Interviewer: The target is a bacterial polymerase beta nucleotidyltransferase domain-containing protein: MPKFDHASVWAQILQDEPQLEFAVLVGSRAKGNARADSDWDIALQWFPNLDLLAVLAATETLRRKLALALHVSVDAIDLIELRRANLAMRASVAEEGIPLAGADSLAWAHFLRRTWRDLEDFYWDRQHAA

The starting antibody Fv, numbered sequentially along each chain, is: VH: EVQLVQSGAEVKKPGSSVKVSCKASGGTFSNHVISWVRQAPGQGLEWMGGIIPVLDMINYAQKFQGRVTITADESTSTAYMELSSLRSEDTAVYYCARRSTNGRTVPIWGQGTLVTVSS VL: NFMLTQPHSVSESPGKTVTISCTRSSGDILALLVYWYQQRPGSAPTTVIYRFNKRPSGVPDRFSGSIDSSSNSASLTISGLKTEDEADYYCQSGETGYFAGVFGGGTKLTVL

A model of the two together, with the target as the first chain:
């Protein structure tokens, strides 16, 4: 099912990935200040019931597909798995990210809400630590 | 403060095309959704389509598929909407609106552009 | 795709409270962000609620947004109604991945 009337082949790869809950463009390309040689930083979350080997295989397969579509080295594709990300990374995704796949999913909505809640708690603790 | 300034009102004949511009100033443009929304006299808001300029990712409402073209020029922070094969039913105020992809920023609206289609 | 249903009109007296509903026809109301816009006659819409329940700077705190998951709806509540609140109000649910900028049909608020 097409999700955009005009989209790059690389964005469509993310939208067609069957085991991906959501994917979000982050970093300089999401901020609009990327240079031509900037990395492609993509945060993603896989379905919860995949074993580690399946996640690693899917991640590397996806990296190769994206590199091919973007005409860059696989080393220029930085895939960040959000289930294991710290609060700083989650904050960056929530505040600056552009969702490319799964933007209408409950998984994405829950990620945003959890991250915003954890940020409020973090700032509250800093105020009271002083 | 972010402002969206649209091109002026237009009077068009049936069968022609119109191209409305929407220039952003005082804030970010390229990493936001720029939407086009129209409002016929006495009617509600009707979404026509949108673009994320930094990715050149575009989606059109089914109703306008084939008649609407949305583009953006990042160097001038300007989005464009062109509607072809105009009919009298296309008489409306056409708005652009900017919103963040994640709800972080407040959506803002252009002032609107009246397009009148009459024979 | 889905639709957002709003009442066509509501009316209430100054100083009272009104609630305008926005019901999503399919899919979870929580899956997409919800926005509320105020449009006075002859003017462009302005944002009164974004991200479900947040108020932009300058919007009075008598405006509030809420979600009711059991009815799959969002609501705009305006307390302490003033005659200046007389306007059309639209909800919108949309996201970047689909750009589906779905609008409710709009609600005309009359302050009698």
């Amino acid at each position: 099912m097409p999700k955009f009337d005009h989209a790059s082949v690389w964005a469509q790869i993310l939208q067609d990935e069957p085991q991906l809950e959501f994917a979000v463009l982050v970093g300089s390309r999401a901020k609009g200040n990327a240079r031509a040689d900037s990395d492609w930083d993509i945060a993603l979350q896989w379905f919860p019931n995949l074993d580690l080997l399946a996640v690693l295989a899917a991640t590397e397969t996806l990296r190769r597909k994206l590199a091919l579509a973007l005409h860059v080295s696989v080393d220029a594709i930085d895939l960040i798995e959000l289930r294991r990300a710290n609060l700083a990374m989650r904050a960056s995704v929530a505040e600056e990210g552009i969702p490319l796949a799964g933007a209408d999913s409950l998984a994405w909505a829950h990620f945003l809400r959890r991250t915003w809640r954890d940020l409020e708690d973090f700032y509250w603790d800093r105020q009271h630590a002083a | 403060e972010v402002q969206l300034v649209q091109s002026g009102a237009e009077v068009k004949k049936p069968g022609s095309s119109v191209k409305v511009s929407c220039k952003a100033s005082g804030g970010t443009f390229s990493n936001h959704v720029i939407s086009w929304v129209r409002q016929a006299p006495g009617q509600g808001l009707e979404w026509m389509g949108g673009i994320i300029p930094v990715l050149d990712m575009i989606n059109y409402a089914q109703k306008f598929q084939g008649r609407v073209t949305i583009t953006a020029d990042e160097s001038t922070s300007t989005a464009y909407m062109e509607l072809s094969s105009l009919r009298s039913e296309d008489t409306a105020v056409y708005y652009c609106a900017r919103r963040s992809t994640n709800g972080r920023t407040v959506p803002i609206w252009g002032q609107g552009t009246l397009v009148t289609v009459s024979s | 795709n889905f639709m957002l249903t709003q009442p066509h009109s509501v009316s209430e007296s100054p100083g009272k409270t009104v609630t305008i509903s926005c019901t999503r026809s399919s899919g979870d109301i929580l899956a997409l962000l919800v926005y509320w816009y105020q449009q006075r006659p002859g003017s462009a819409p302005t944002t009164v609620i974004y991200r479900f329940n947040k108020r932009p700077s300058g919007v009075p705190d008598r405006f509030s947004g809420s979600i009711d998951s059991s009815s799959n709806s969002a609501s705009l509540t305006i307390s302490g109604l003033k005659t200046e609140d007389e306007a059309d109000y639209y909800c919108q649910s949309g996201e970047t991945g689909y750009f589906a900028g779905v609008f409710g049909g709009g609600t005309k608020l009359t302050v009698l």

Every structure and binding outcome here comes from computation rather than experiment.

The first candidate has N to E at heavy position 31 and A to I at light position 31. What happens?

Designer: Neither original residue has assignable contacts, because the starting design has no reliable pose. The pair gives a predicted loss. The candidate cannot be placed either, so the cause is unclear.

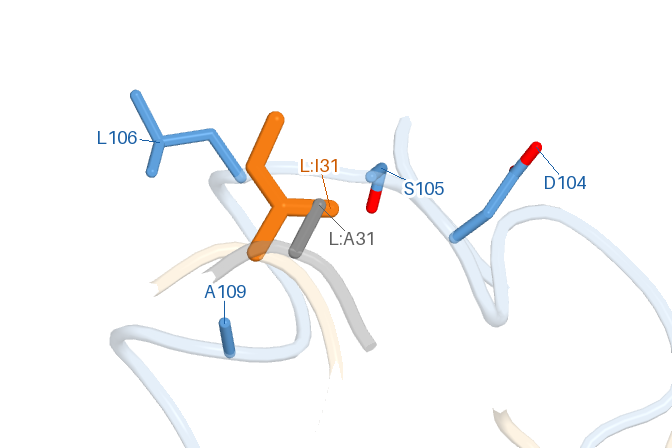
A to I at light 31 is shown with target D104, L106 and A109, with the old side chain gray, the new orange and the target blue. Throughout, dashed lines are the polar contacts of just the one model drawn; the text goes by what most predictions agree on, which may be fewer bonds.

Interviewer: What about N to S at heavy 102 with Y to F at light 98?

Designer: Their original partners are unknown, and a loss is predicted. One side chain shortens and the other sheds a hydroxyl, but no dependable pose links either to the result.

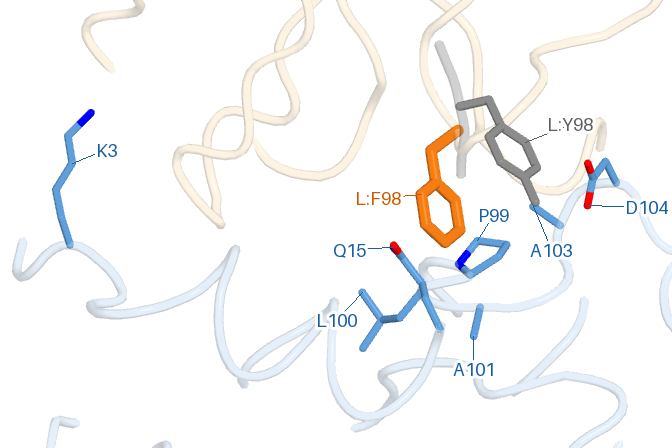
Y to F at light 98 appears with target K3, P99 and A103.

Interviewer: And V to N at heavy 54, alone?

Designer: Replacing this CDR-H2 valine, whose contacts are uncertain, brings a predicted loss. Asparagine is more polar, though its surroundings are equally unresolved.

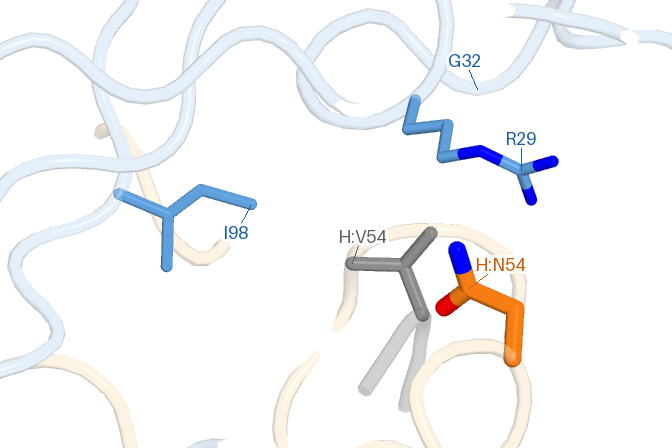
V to N at heavy 54 is drawn with target R29, G32 and I98.

Interviewer: How do R to H at heavy 104 and G to E at light 97 fare?

Designer: These residues, in CDR-H3 and CDR-L3, have no established partners. The result is a predicted loss. The charge shifts negative, but there is no trustworthy structure to interpret.

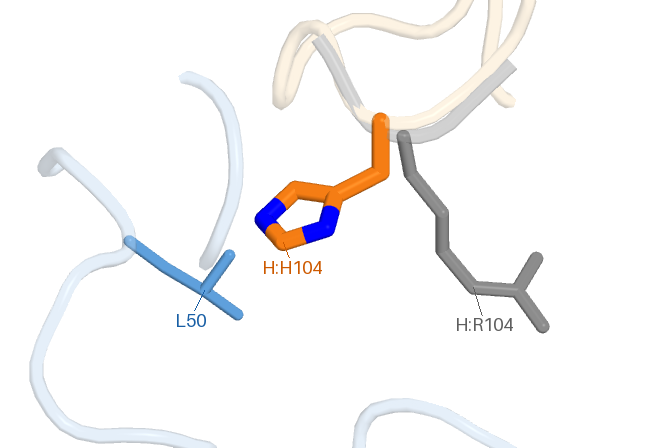
R to H at heavy 104 is shown with target L50.

Interviewer: Take L to F at heavy 55 with E to R at light 95.

Designer: With the old contacts unknown, this comes out as a predicted loss. Placement stays too uncertain to explain it, and the starting design remains the current lead.

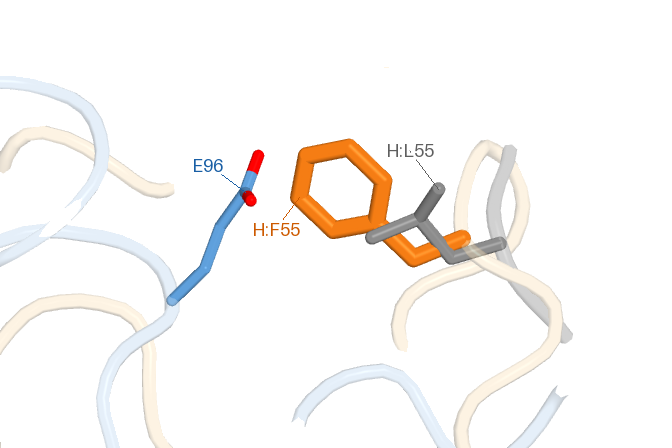
L to F at heavy 55 appears with target E96.

Interviewer: What follows from T to P at heavy 101 and F to Y at light 99?

Designer: From a start with no defined contacts, they produce a large predicted gain and become part of the current lead. A credible pose emerges, with heavy P101 against target I98 and light Y99 against target A103. Proline may stiffen CDR-H3 while offering a nonpolar surface, although neither substitution is tested alone.

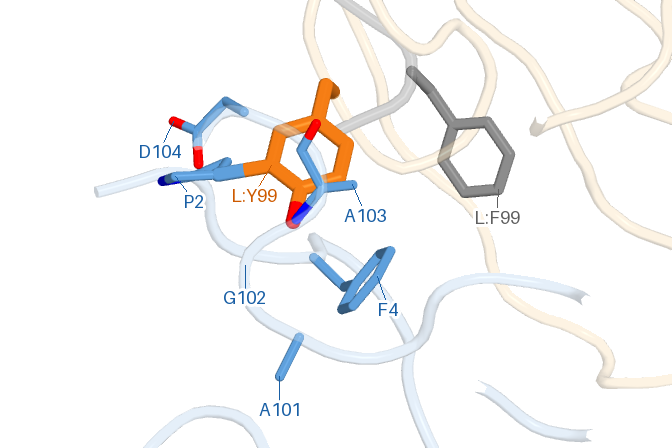
F to Y at light 99 is drawn with target F4, A103 and D104.

Interviewer: What about E to V at light 95 and T to L at light 96?

Designer: Neither CDR-L3 residue touches the target consistently beforehand. There is a predicted gain, and both substitutions carry forward. Light V95 meets target D104, and light L96 rests on target P99. Removing a negative charge near aspartate and adding nonpolar packing could both help. Elsewhere, light A31 reaches target L106, while heavy N102 loses a hydrogen bond to the backbone of target E95.

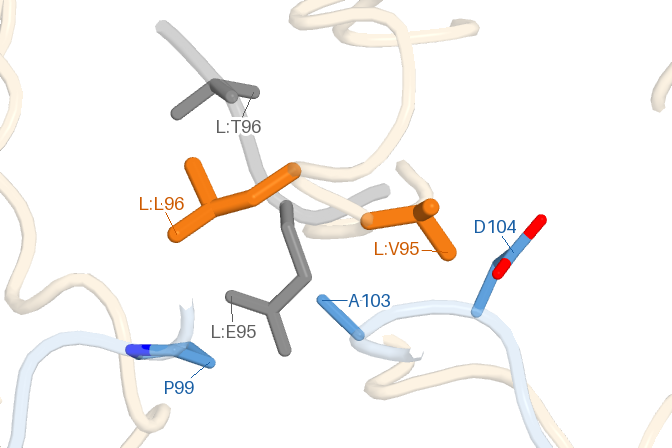
E to V at light 95 and T to L at light 96 appear with target P99, A103 and D104.

Interviewer: And A to L at light 31 with L to R at light 96?

Designer: The alanine lies against target L106, and the leucine against target P99. Replacing them causes a large predicted loss, and the pose becomes unreliable. Crowding at the first site or charge on a nonpolar patch at the second might be responsible.

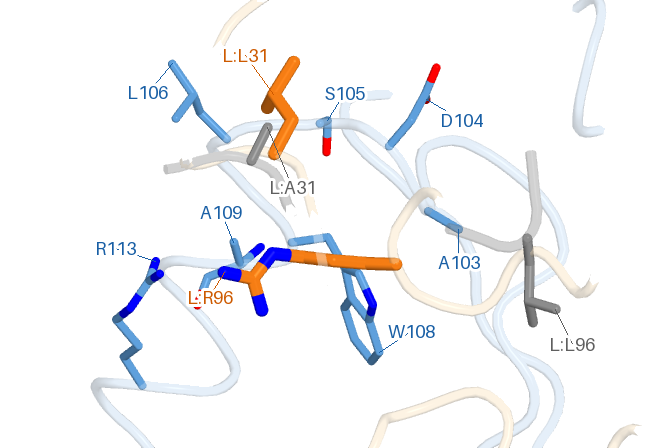
A to L at light 31 and L to R at light 96 are shown with target A103, D104 and L106.

Interviewer: Consider N to E at heavy 31 and L to W at heavy 55.

Designer: Heavy N31 grazes target A30, K31 and I98, while heavy L55 nestles among target W10, L25 and I98. The predicted loss is large. No convincing pose remains; tryptophan may be too bulky for that hydrophobic patch, but the glutamate could also contribute.

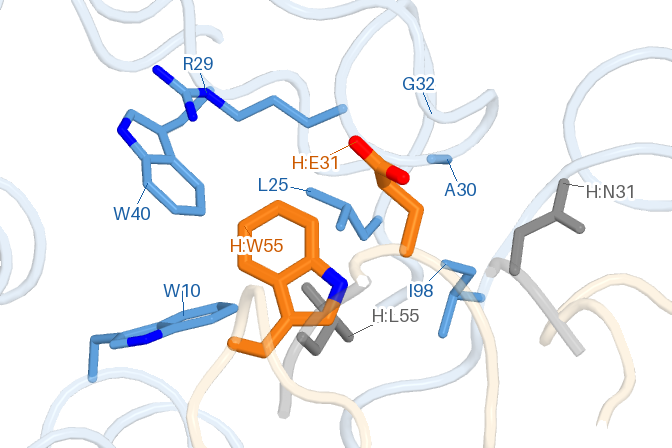
N to E at heavy 31 and L to W at heavy 55 appear with target W10, L25, A30 and I98.

Interviewer: What does R to Y at heavy 104 do?

Designer: The arginine lies against target E95, forming a salt bridge and a hydrogen bond to its backbone. Tyrosine delivers a predicted gain and joins the current lead. It hydrogen-bonds to target E95 and packs against both that residue and target W116, so its advantage plausibly comes from combining polar and aromatic contacts. Heavy N31 also settles against target K31, and light L33 against target W116.

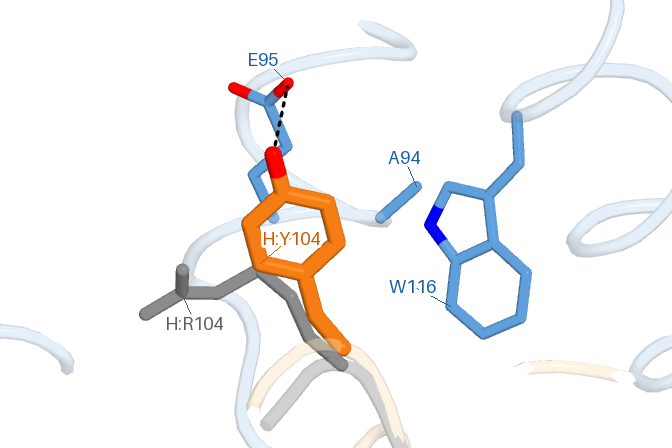
R to Y at heavy 104 is drawn with target A94, E95 and W116.

Interviewer: How about Y to G at heavy 104 with L to F at light 96?

Designer: The tyrosine engages target E95 and W116, and the leucine covers target P99 and A103. This candidate shows a predicted loss. Glycine only brushes target W116, and phenylalanine contacts target F4 instead. Heavy N59 gains a hydrogen bond to target D5, while heavy N31 loses one to the backbone of target A30. The surrendered contacts probably outweigh the new ones.

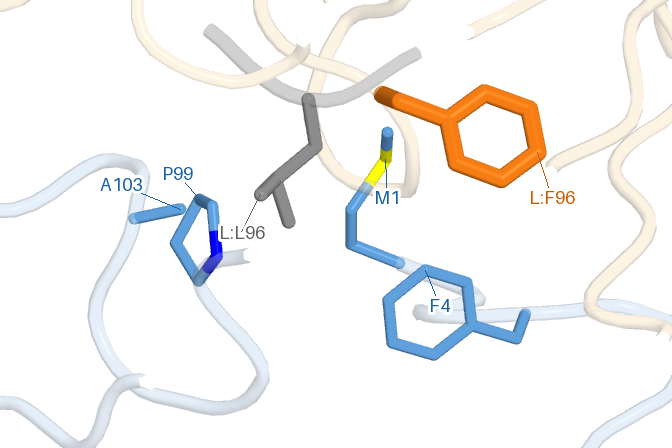
L to F at light 96 is shown with target F4, P99 and A103.

Interviewer: And L to E at light 30 with V to D at light 95?

Designer: Light L30 skims target L106, A109 and R113, and light V95 leans on target D104. Predicted binding is essentially unchanged, so the current lead stays. The glutamate skims the same residues plus target H110, and the aspartate hardly reaches target A103 and D104. Such loose contacts may leave both charges in water.

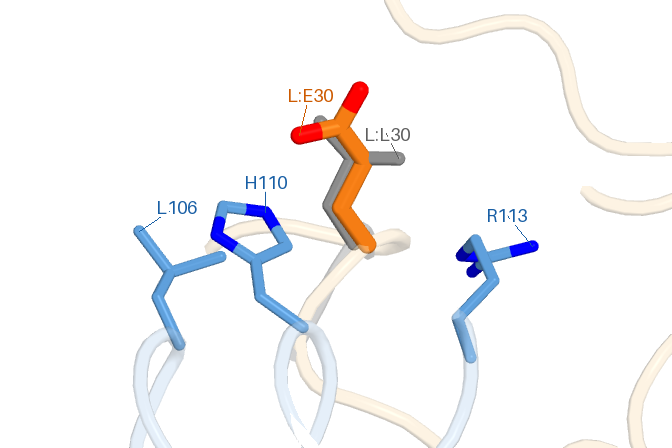
L to E at light 30 appears with target L106, H110 and R113.

Interviewer: What about L to V at light 30 by itself?

Designer: The leucine has only those glancing contacts, and the prediction holds level. Valine packs against target L106 but is not kept. This position seems to contribute little.

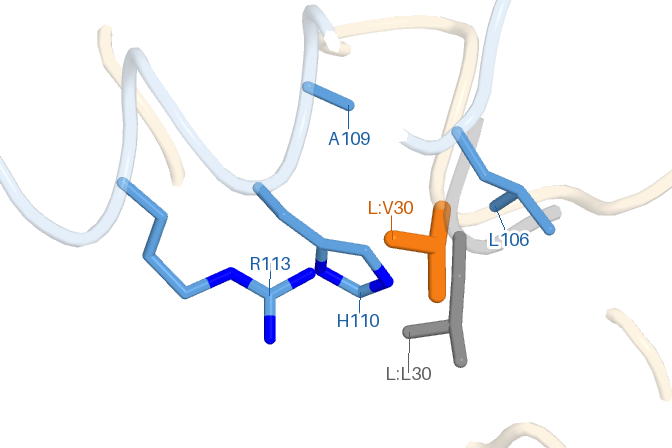
L to V at light 30 is drawn with target L106, A109 and R113.

Interviewer: Take Y to R at heavy 104 with A to L at light 31.

Designer: Beforehand, tyrosine contacts target E95 and W116, and alanine contacts target L106. A large predicted loss follows. Arginine forms a salt bridge with target E95 but misses W116, while leucine still meets target L106. Light D28 and F52 lose their packing on target L106 and R113, respectively, although heavy D56 gains packing on target H6 and light R51 a salt bridge to target E95. Arginine already ranks below tyrosine here, and the larger leucine may add to the cost by displacing nearby loops.

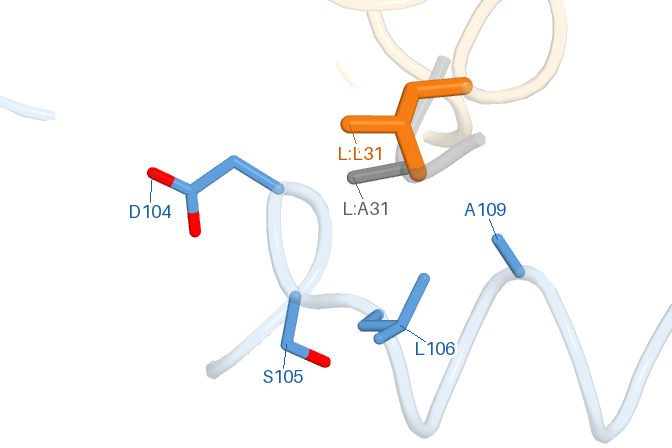
A to L at light 31 is shown with target D104, L106 and A109.

Interviewer: What happens with I to L at heavy 52 and L to Y at light 33?

Designer: Heavy I52 sits on target I98, and light L33 on target L112 and W116. Together the substitutions incur a large predicted loss. Both new residues keep those partners, but heavy N31, L55 and M57 lose packing on target K31, I98 and L100, respectively. Heavy N102 picks up target P99, and light L32 target D104. Altered branching or added bulk may shift the wider fit.

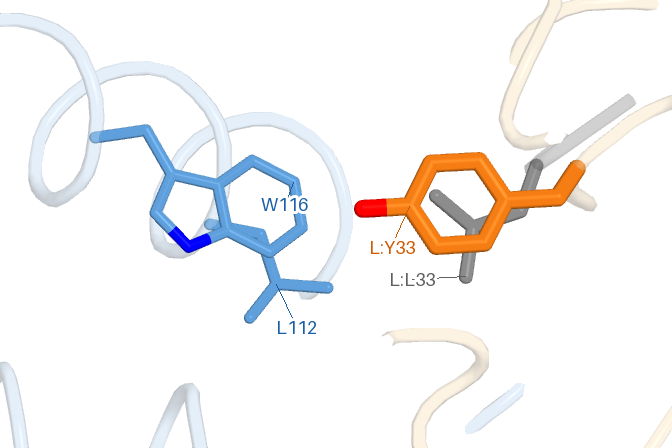
L to Y at light 33 appears with target L112 and W116.

Interviewer: And L to I at light 33 with Y to D at light 99?

Designer: The leucine touches target L112 and W116, while the tyrosine only grazes target M1 and D104. No appreciable change is predicted, and neither substitution is adopted. Isoleucine keeps both partners, and aspartate has no persistent contact. Similar nonpolar size apparently suffices at light 33, and light 99 seems peripheral in this background.

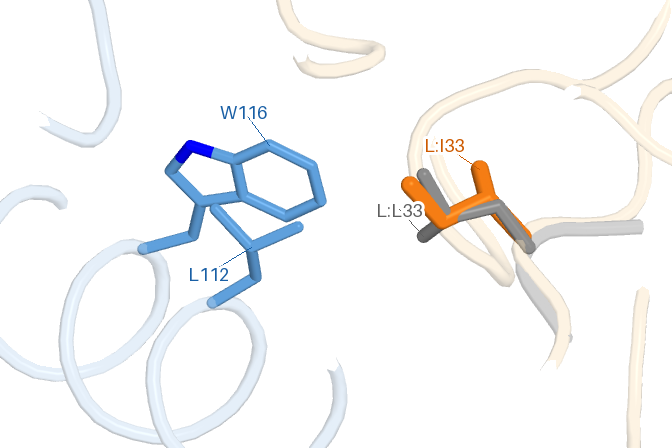
L to I at light 33 is drawn with target L112 and W116.

Interviewer: Which design ranks highest overall?

Designer: It combines T to P at heavy 101, R to Y at heavy 104, E to V at light 95, T to L at light 96 and F to Y at light 99. It has a confidently modelled interface and a large predicted gain over the start: VH: EVQLVQSGAEVKKPGSSVKVSCKASGGTFSNHVISWVRQAPGQGLEWMGGIIPVLDMINYAQKFQGRVTITADESTSTAYMELSSLRSEDTAVYYCARRSPNGYTVPIWGQGTLVTVSS VL: NFMLTQPHSVSESPGKTVTISCTRSSGDILALLVYWYQQRPGSAPTTVIYRFNKRPSGVPDRFSGSIDSSSNSASLTISGLKTEDEADYYCQSGVLGYYAGVFGGGTKLTVL

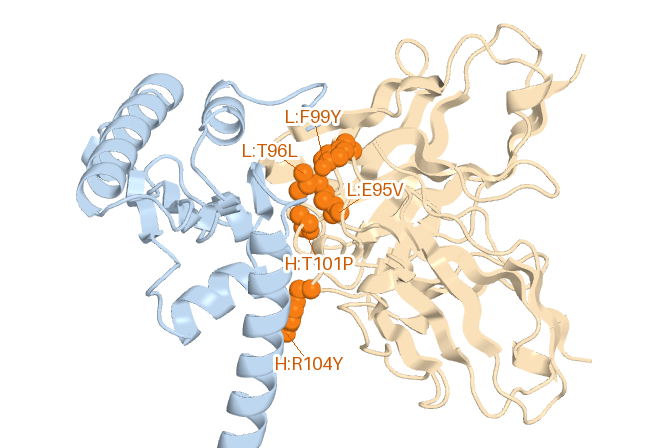
The whole complex shows the target in pale blue and the binder in pale orange, with side chains that differ from the start as orange spheres.

Interviewer: What does this target want from a binder?

Designer: The predictions favor nonpolar packing around target I98 and P99, supplied by heavy I52, L55 and P101 and light L96. At heavy 104 they prefer tyrosine, which reaches both target E95 and W116. Light 33 suits leucine or isoleucine against target L112 and W116, alongside aromatic light F52, and small light A31 suits target L106. Hydrogen bonds complete the modelled interface, from heavy N31 and N102 to the target backbone and from heavy D56, I58 and Y60 to the target's D5 and H6 segment.

Light 30 and 99 appear tolerant. The predictions discourage extra bulk at light 31, light 33 and heavy 55, leucine at heavy 52, arginine at light 96 and glycine at heavy 104, though each of those cautions rests on paired substitutions.